The surface this binder covers is a largely acidic patch of helices, strands and loops, with a few hydrophobic side chains exposed among the charges. It belongs to a bacterial polymerase beta nucleotidyltransferase domain-containing protein, and a 66-residue minibinder meets it mainly with its second and third helices. Nothing here is measured: both structures and outcomes are computed predictions.

Target sequence: MTPILDLTPTQQALLMQLMQQFIPGIRVWAFGSRVKGNARPSSDLDLVVFSKPSQRSQVFALQEALEESNLPFNVDLLIWDEIPDNFKTTIQNGFIELGVNAARKR

Starting binder: PLEKYKEELNKLIDNSKIKDEDFKAWLKSLVRSTIIRAAQESSEIVKMRIVKIIIRIVKKIIRMVQ

This is the structural model for those sequences.
């Protein structure tokens, strides 16, 4: 069973647009309640990005853009290389990779 | 002024139900580095946005792992 990301098509389109604008080519996973299928409309969207240290300003810019957007929930960005191994294991047990098809569309 | 947010977040981490001391130390280091980042901003609006974000992230992580 493939997990389903609990976002409306409009919400997912906006997210993918901002990711392409601010962090093109950087891998992103969604995890947490919106991957588990029991999110409420106001539930946070939890993301982890696979950025290099040199890309940290791009990640911060994306975070700010998401804060300024019309999304009705908070989006929390973590950086994969900064989180502890036991938290990485938790994320690896339940995630959806974003942007796989978007990378092919350019 | 930013030191008070760091101190309050460290207290929140210490008072949480998280038992893994290495995990708490990591979360405190995330707080510290983020407050340093906020202190480098000249805009008070941007500083407070960074602070709002780290407060939200810390509370979320605590909820997710305890």
């Amino acid at each position: 069973m493939t997990p389903i990301l609990d976002l409306t098509p409009t919400q997912q389109a906006l997210l993918m647009q901002l990711m392409q604008q601010f962090i093109p080519g950087i891998r992103v996973w969604a995890f947490g309640s919106r991957v588990k299928g029991n999110a409420r409309p106001s539930s946070d969207l939890d993301l982890v990005v696979f950025s290099k240290p040199s890309q940290r300003s791009q990640v911060f810019a994306l975070q700010e853009a998401l804060e300024e957007s019309n999304l009705p929930f908070n989006v929390d960005l973590l950086i994969w290389d900064e989180i502890p191994d036991n938290f990485k294991t938790t994320i690896q047990n339940g995630f959806i990779e974003l942007g796989v098809n978007a990378a092919r569309k350019r | 002024p930013l030191e008070k947010y760091k101190e309050e977040l460290n207290k929140l981490i210490d008072n949480s139900k998280i038992k893994d001391e290495d995990f708490k130390a990591w979360l405190k280091s995330l707080v510290r580095s983020t407050i340093i980042r906020a202190a480098q901003e000249s805009s008070e609006i941007v500083k407070m946005r960074i602070v709002k974000i780290i407060i939200r992230i810390v509370k979320k992580i605590i909820r997710m792992v305890q």

## Round 1: Along the second helix

Q: Binder Arg37, in helix 2, only grazes target Phe60, while binder Asp22 and Glu41 make no lasting contact. Could p.Asp22Glu + p.Arg37His + p.Glu41Lys give the binder a tighter hold on the target?

A: Yes, the predicted hold is tighter, and this becomes the running best. His37 rests against target Phe60, and binder Arg49 gains packing with target Glu68; the other two new residues make no steady contact. A ring may suit phenylalanine, though this round cannot apportion credit.

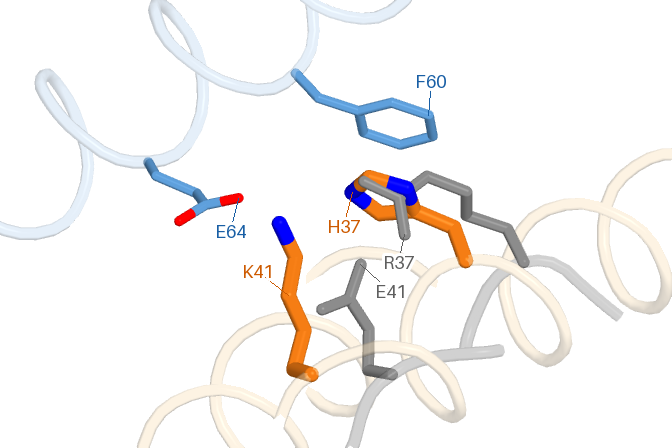
p.Arg37His + p.Glu41Lys near target Phe60 and Glu64, with old side chains gray, new ones orange and target residues blue. These views use one predicted model apiece and draw its polar contacts as dashes; the discussion ignores those that don't recur across predictions.

## Round 2: Positions 26, 56 and 64

Q: Binder Trp26 covers target Glu82, Ile83 and Pro84. In helix 3, binder Arg56 forms salt bridges with target Glu67 and Asp76, and binder Met64 touches target Phe31 and Phe87. True or false: p.Trp26Ala + p.Arg56His + p.Met64Asp would boost affinity.

A: False; predicted affinity drops sharply, with no reliable docking. Losing a large ring, losing salt bridges and placing a charge against phenylalanines could each contribute.

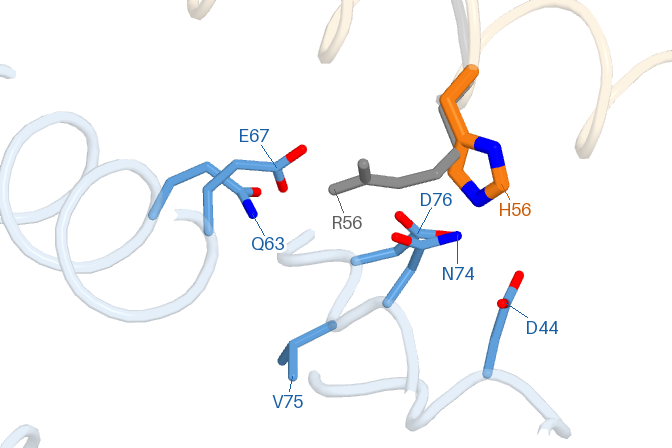
p.Arg56His, overlaid on the earlier pose, near target Glu67, Val75 and Asp76.

## Round 3: Tyrosine at 56

Q: Besides its salt bridges, binder Arg56 hydrogen-bonds to the backbone of target Val75. Can the p.Arg56Tyr variant out-bind the running best?

A: No, it is predicted to fall far short, and its placement is uncertain. A neutral ring probably cannot replace a positive group that engages two acids and a backbone at once.

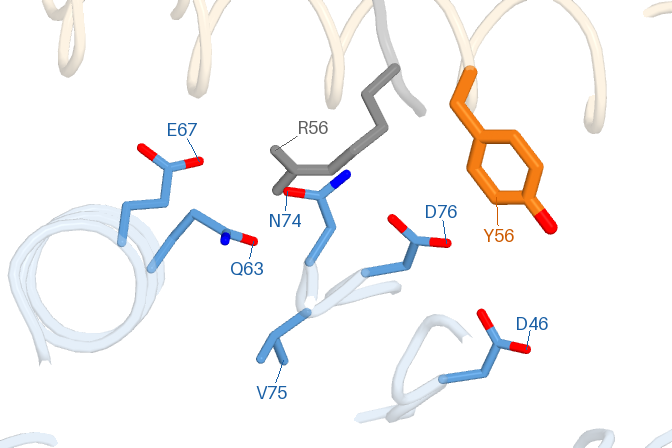
p.Arg56Tyr beside target Glu67, Val75 and Asp76.

## Round 4: Charges on the third helix

Q: Binder Arg49 pairs with target Glu68, binder Arg56 with target Glu67 and Asp76, and binder Lys60 with target Asp44 and Asp46. Would p.Arg49Asn + p.Arg56Glu + p.Lys60Arg hurt the binder's grip?

A: Yes, modelled binding is much weaker, and no dependable complex emerges. Repulsion between the new glutamate and the target's acids is plausible, but the other substitutions may share the blame.

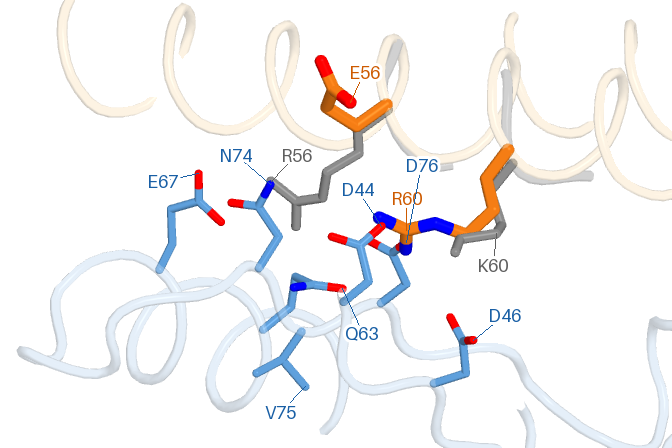
p.Arg56Glu + p.Lys60Arg, overlaid on the earlier pose, near target Asp44, Asp46, Glu67 and Asp76.

## Round 5: Two glycines and a leucine

Q: Binder Leu30 brushes target Glu82, while binder Arg49 and Ile53 together contact target Gln63, Glu67 and Glu68. Could p.Leu30Gly + p.Arg49Gly + p.Ile53Leu tighten the hold?

A: No, the computed hold is looser, and the new contacts cannot be trusted. Flexible glycines may destabilize both helices, and one removes a salt-bridging side chain.

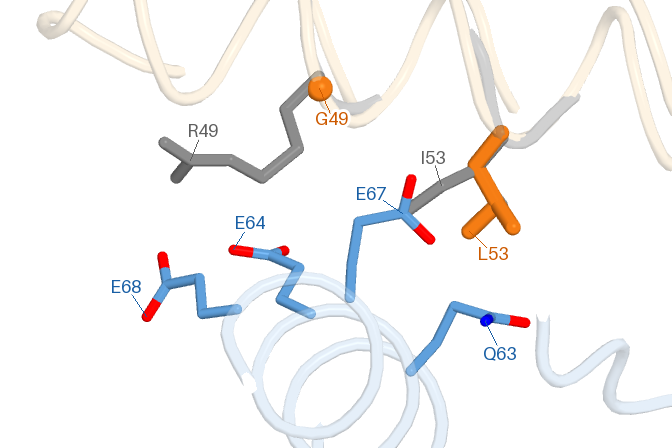
p.Arg49Gly + p.Ile53Leu, overlaid on the earlier pose, near target Gln63, Glu67 and Glu68.

## Round 6: Arginine at 37

Q: Binder His37 lies against target Phe60. True or false: p.His37Arg, restoring the starting residue, would boost affinity.

A: False; predicted affinity goes down, and the binder's position becomes doubtful. This reversal isolates one substitution from round 1 and shows that the histidine matters, probably through ring-to-ring packing.

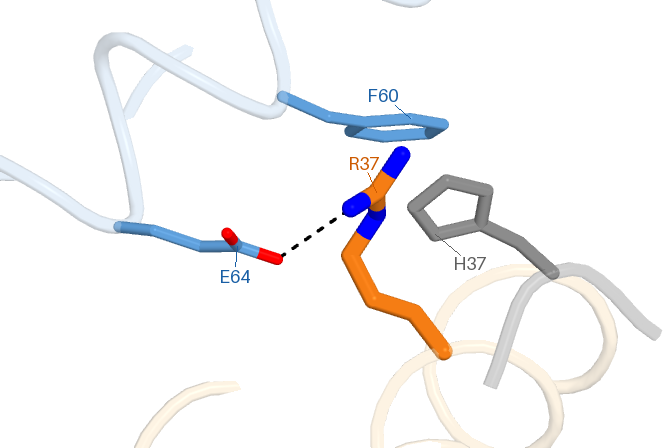
p.His37Arg beside target Phe60 and Glu64.

## Round 7: Aspartate at 37

Q: The running best still sets His37 against target Phe60. Can the p.His37Asp variant out-bind it?

A: No, it falls short in the prediction, without a convincing bound arrangement. Since both charges lose here, histidine's flat, mostly neutral ring seems to be what counts.

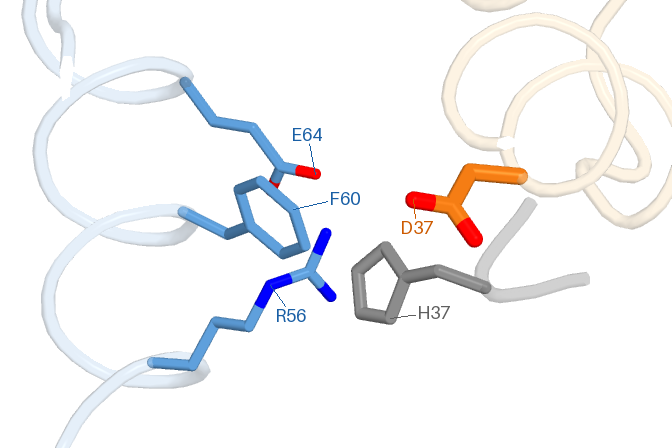
p.His37Asp near target Arg56, Phe60 and Glu64.

## Round 8: Glutamine at 53

Q: Binder Ile53, in helix 3, leans on target Gln63 and Glu67. Would p.Ile53Gln hurt the grip?

A: No, binding is expected to hold steady, and the running best keeps isoleucine. Gln53 hydrogen-bonds to target Glu67 and the Val75 backbone, but binder Arg56 loses its salt bridge and hydrogen bond to those same partners. The trade apparently cancels out.

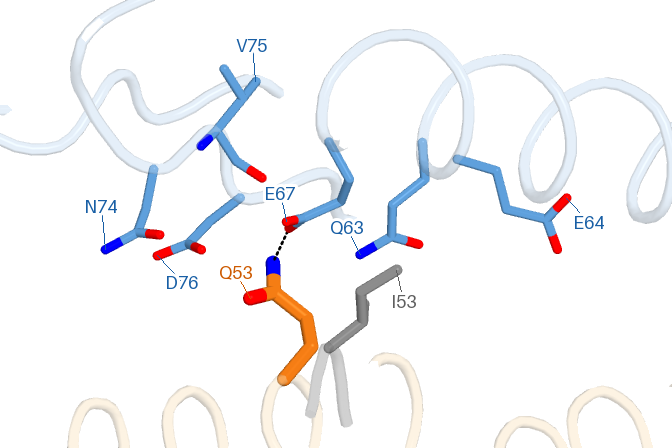
p.Ile53Gln among target Gln63, Glu67 and Val75.

## Round 9: Positions 23, 50 and 65

Q: Binder Phe23 touches target Pro84 and Phe87, binder Ile50 skims target Glu64, and binder Val65 meets target Phe87. Could p.Phe23Arg + p.Ile50Gly + p.Val65Ile give a tighter hold?

A: No, the modelled hold stays similar, and none is kept. Arg23 still touches target Pro84 and hydrogen-bonds to target Asn86, while Gly50 and Ile65 find no stable partner. These binder positions may be tolerant, or gains may mask losses.

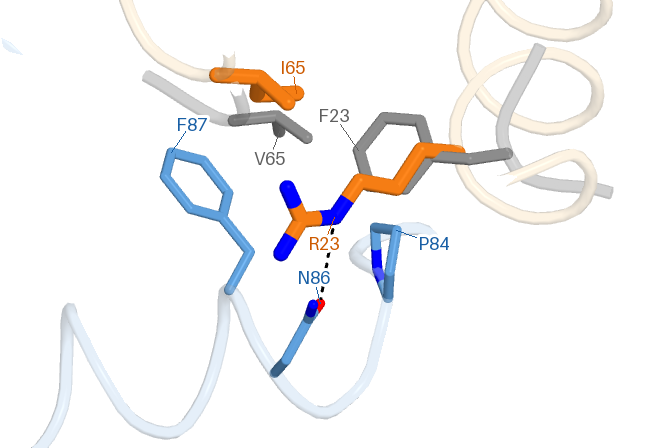
p.Phe23Arg + p.Val65Ile near target Pro84, Asn86 and Phe87.

## Round 10: Two alanines and a phenylalanine

Q: Binder Ile57 sits on target Asp76, between the salt bridges from binder Arg49 to target Glu68 and from binder Lys60 to target Asp44 and Asp46. True or false: p.Arg49Ala + p.Ile57Phe + p.Lys60Ala would raise affinity.

A: False; computed affinity falls steeply, leaving the binding mode unresolved. Removing two positive charges likely costs attraction, and the larger ring might crowd the interface.

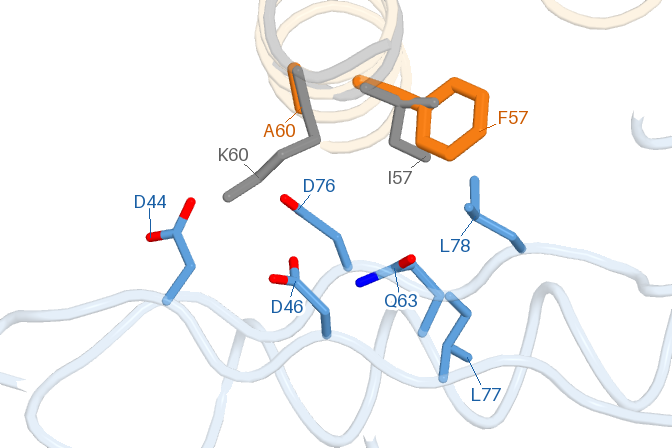
p.Ile57Phe + p.Lys60Ala, overlaid on the earlier pose, near target Asp44, Asp46 and Asp76.

## Round 11: Positions 33, 56 and 63

Q: Binder Ser33 just reaches the target's Arg56. The binder's own Arg56 bridges target Glu67 and Asp76, and binder Arg63 has no regular partner. Can p.Ser33Asn + p.Arg56Met + p.Arg63His out-bind the running best?

A: No, it is predicted to trail far behind, with no credible docking. Methionine offers length without charge, so lost salt bridges are a likely cause, consistent with the other replacements of binder Arg56.

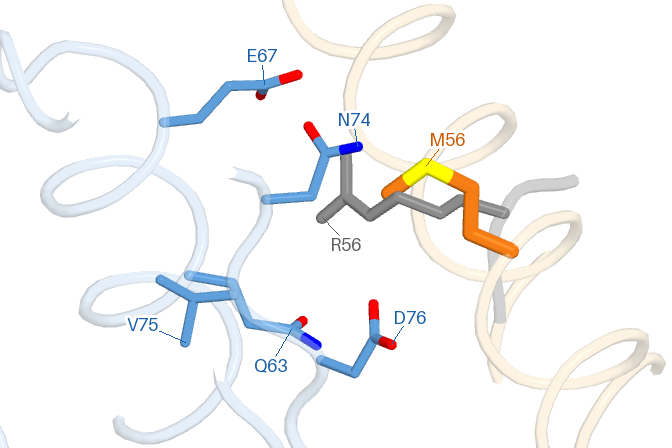
p.Arg56Met beside target Glu67, Asn74 and Asp76.

## Round 12: Methionine at 61

Q: Binder Ile61, in helix 3, nestles against target Leu78 and Phe87. Would p.Ile61Met hurt the grip?

A: No, the predicted grip improves greatly, making this the running best. Met61 retains only target Phe87, and binder Glu22 now touches target Pro84. Binder Trp26 loses its hydrogen bond to the target Glu82 backbone, and binder Met64 and Val65 leave target Phe31 and Phe87, respectively. These contacts do not explain the gain; perhaps an unbranched, flexible chain fits more easily.

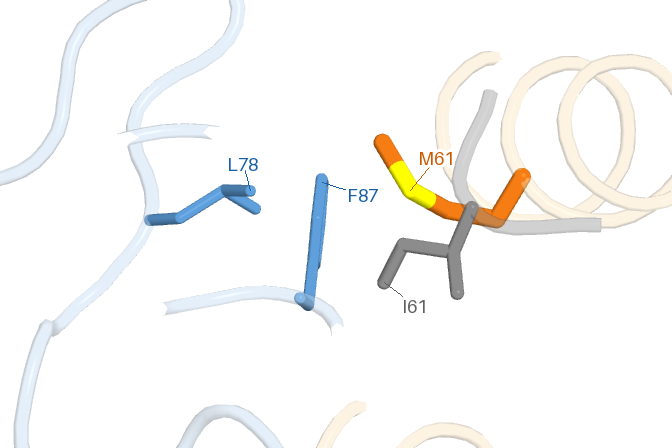
p.Ile61Met beside target Leu78 and Phe87.

## Round 13: Valine at 26

Q: Binder Trp26, in helix 2, now spans target Leu78, Glu82, Ile83, Pro84 and Phe87. Could p.Trp26Val tighten the hold?

A: No, the modelled hold is far looser. Val26 reaches only target Glu82. Binder Asp20 and Glu22 lose target Asn86 and Pro84, respectively, although binder Lys60 gains contact with target Asp76. Valine is hydrophobic but presumably too small to cover this patch.

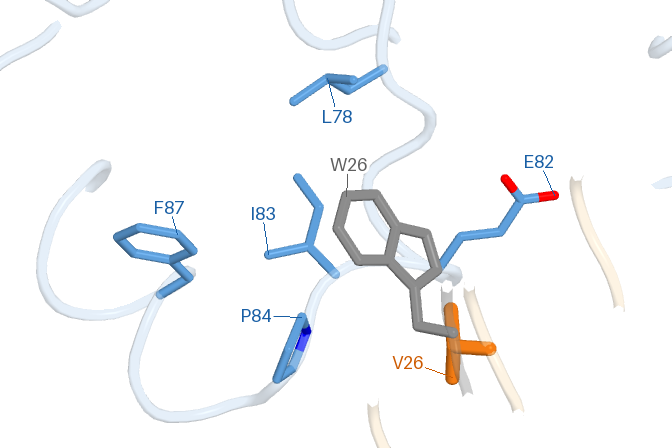
p.Trp26Val near target Leu78, Glu82, Ile83, Pro84 and Phe87.

## Round 14: Arginine at 50

Q: Binder Ile50, in helix 3, rests on target Glu64. True or false: p.Ile50Arg would boost affinity.

A: False; predicted affinity goes down a long way. Arg50 forms a salt bridge with target Glu64 and touches target Phe60, and binder Trp26 and Met61 also gain contacts. However, binder His37 loses its hydrogen bond to target Glu64. The arginine may compete with the histidine, though the contacts hardly account for so large a drop.

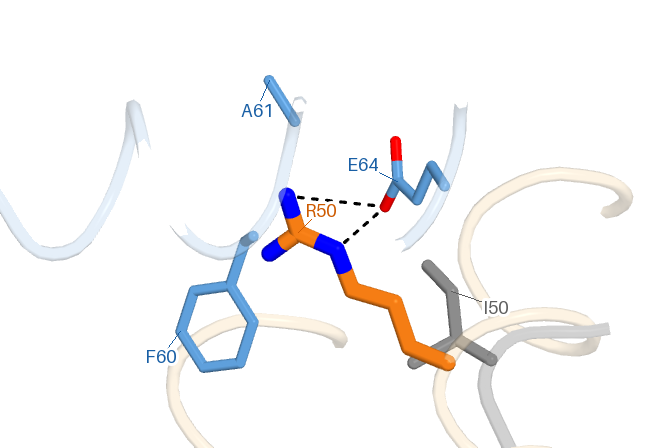
p.Ile50Arg near target Phe60, Ala61 and Glu64.

## Round 15: Phenylalanine at 33

Q: Binder Ser33, in helix 2, makes glancing contact with target Arg56 and Phe60. Can the p.Ser33Phe variant out-bind the running best?

A: No, the prediction is a tie, and serine stays. Phe33 lies against target Arg56, a contact that may be too peripheral to add much.

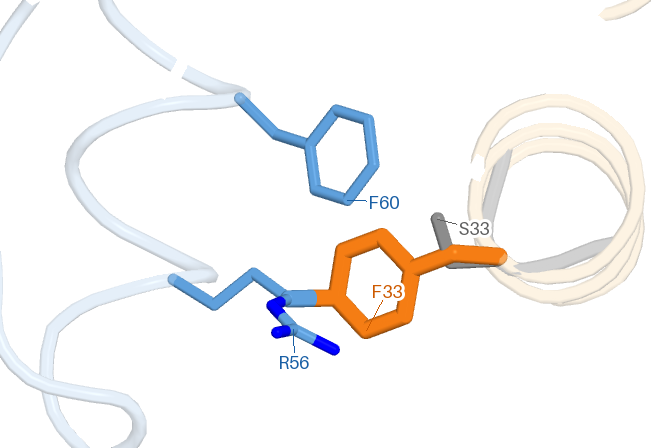
p.Ser33Phe beside target Arg56 and Phe60.

## Round 16: Positions 26, 37 and 53

Q: Binder Trp26 covers the patch around target Pro84, binder His37 engages target Phe60 and Glu64, and binder Ile53 meets target Gln63 and Glu67. Would p.Trp26Lys + p.His37Val + p.Ile53His hurt the grip?

A: Yes, computed binding weakens severely. Lys26 keeps target Pro84 and pairs with target Asp85, Val37 shifts to target Arg56, and His53 hydrogen-bonds to the target Leu77 backbone. The new contacts probably cannot repay the loss of the tryptophan and histidine, each costly to replace alone.

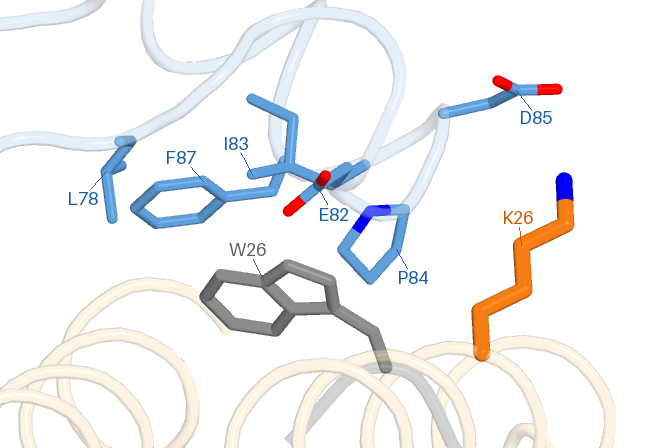
p.Trp26Lys near target Pro84, Asp85 and Phe87.

## Round 17: Two asparagines and a tyrosine

Q: Binder Asp20, in a loop, hydrogen-bonds to target Asn86; binder Thr34 touches target Phe60; and binder Ile53 contacts target Gln63 and Glu67. Could p.Asp20Asn + p.Thr34Asn + p.Ile53Tyr give a tighter hold?

A: Yes, a tighter hold is predicted, and all three are kept. Tyr53 preserves both packing partners and hydrogen-bonds to the target Leu77 backbone. Asn34 hydrogen-bonds to target Gln63, while Asn20 only brushes target Asn86. The new bonds may outweigh some contacts lost elsewhere and the approach of binder Glu22 to the like-charged target Asp85, but no single substitution can take the credit.

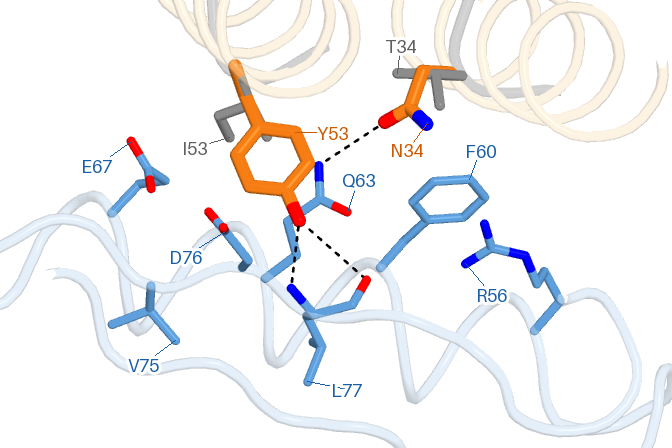
p.Thr34Asn + p.Ile53Tyr near target Phe60, Gln63, Glu67 and Leu77.

## What this target wants

The round 17 design is the best overall, with far stronger predicted binding than the start. It carries p.Asp20Asn + p.Asp22Glu + p.Thr34Asn + p.Arg37His + p.Glu41Lys + p.Ile53Tyr + p.Ile61Met.

Final binder: PLEKYKEELNKLIDNSKIKNEEFKAWLKSLVRSNIIHAAQKSSEIVKMRIVKYIIRIVKKMIRMVQ

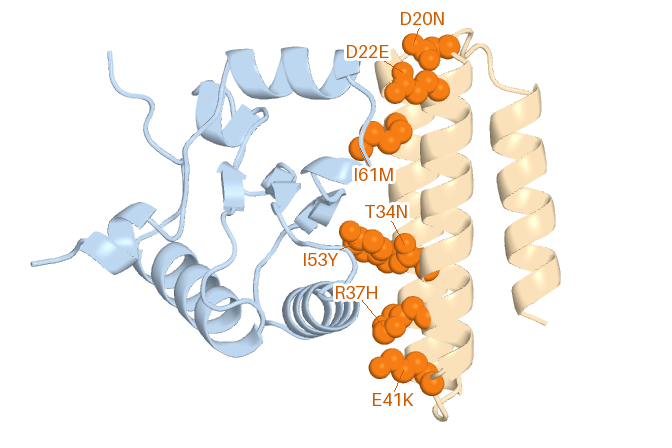
The whole final complex, with the target pale blue, the binder pale orange and side chains that differ from the start as orange spheres.

The predictions favor precisely placed positive charges. Binder Arg56, spanning target Glu67 and Asp76, has the clearest support. Binder Arg49 pairs with target Glu68, binder Lys60 with target Asp44, Asp46 and Asp76, and binder Lys41 with target Glu64, although none of these three is tested alone.

On the hydrophobic patches, they favor the broad ring of binder Trp26 around target Pro84, flexible binder Met61 against target Phe87, and binder His37 against target Phe60. Binder Tyr53 and Asn34 supply hydrogen bonds as part of a favored combination.

They disfavor removing the positive charge at binder position 56, shrinking binder Trp26, putting arginine or aspartate at binder position 37, and putting arginine at binder position 50. Even on this acidic surface, an extra salt bridge or hydrogen bond need not improve predicted binding, particularly when it takes a neighbor's partner.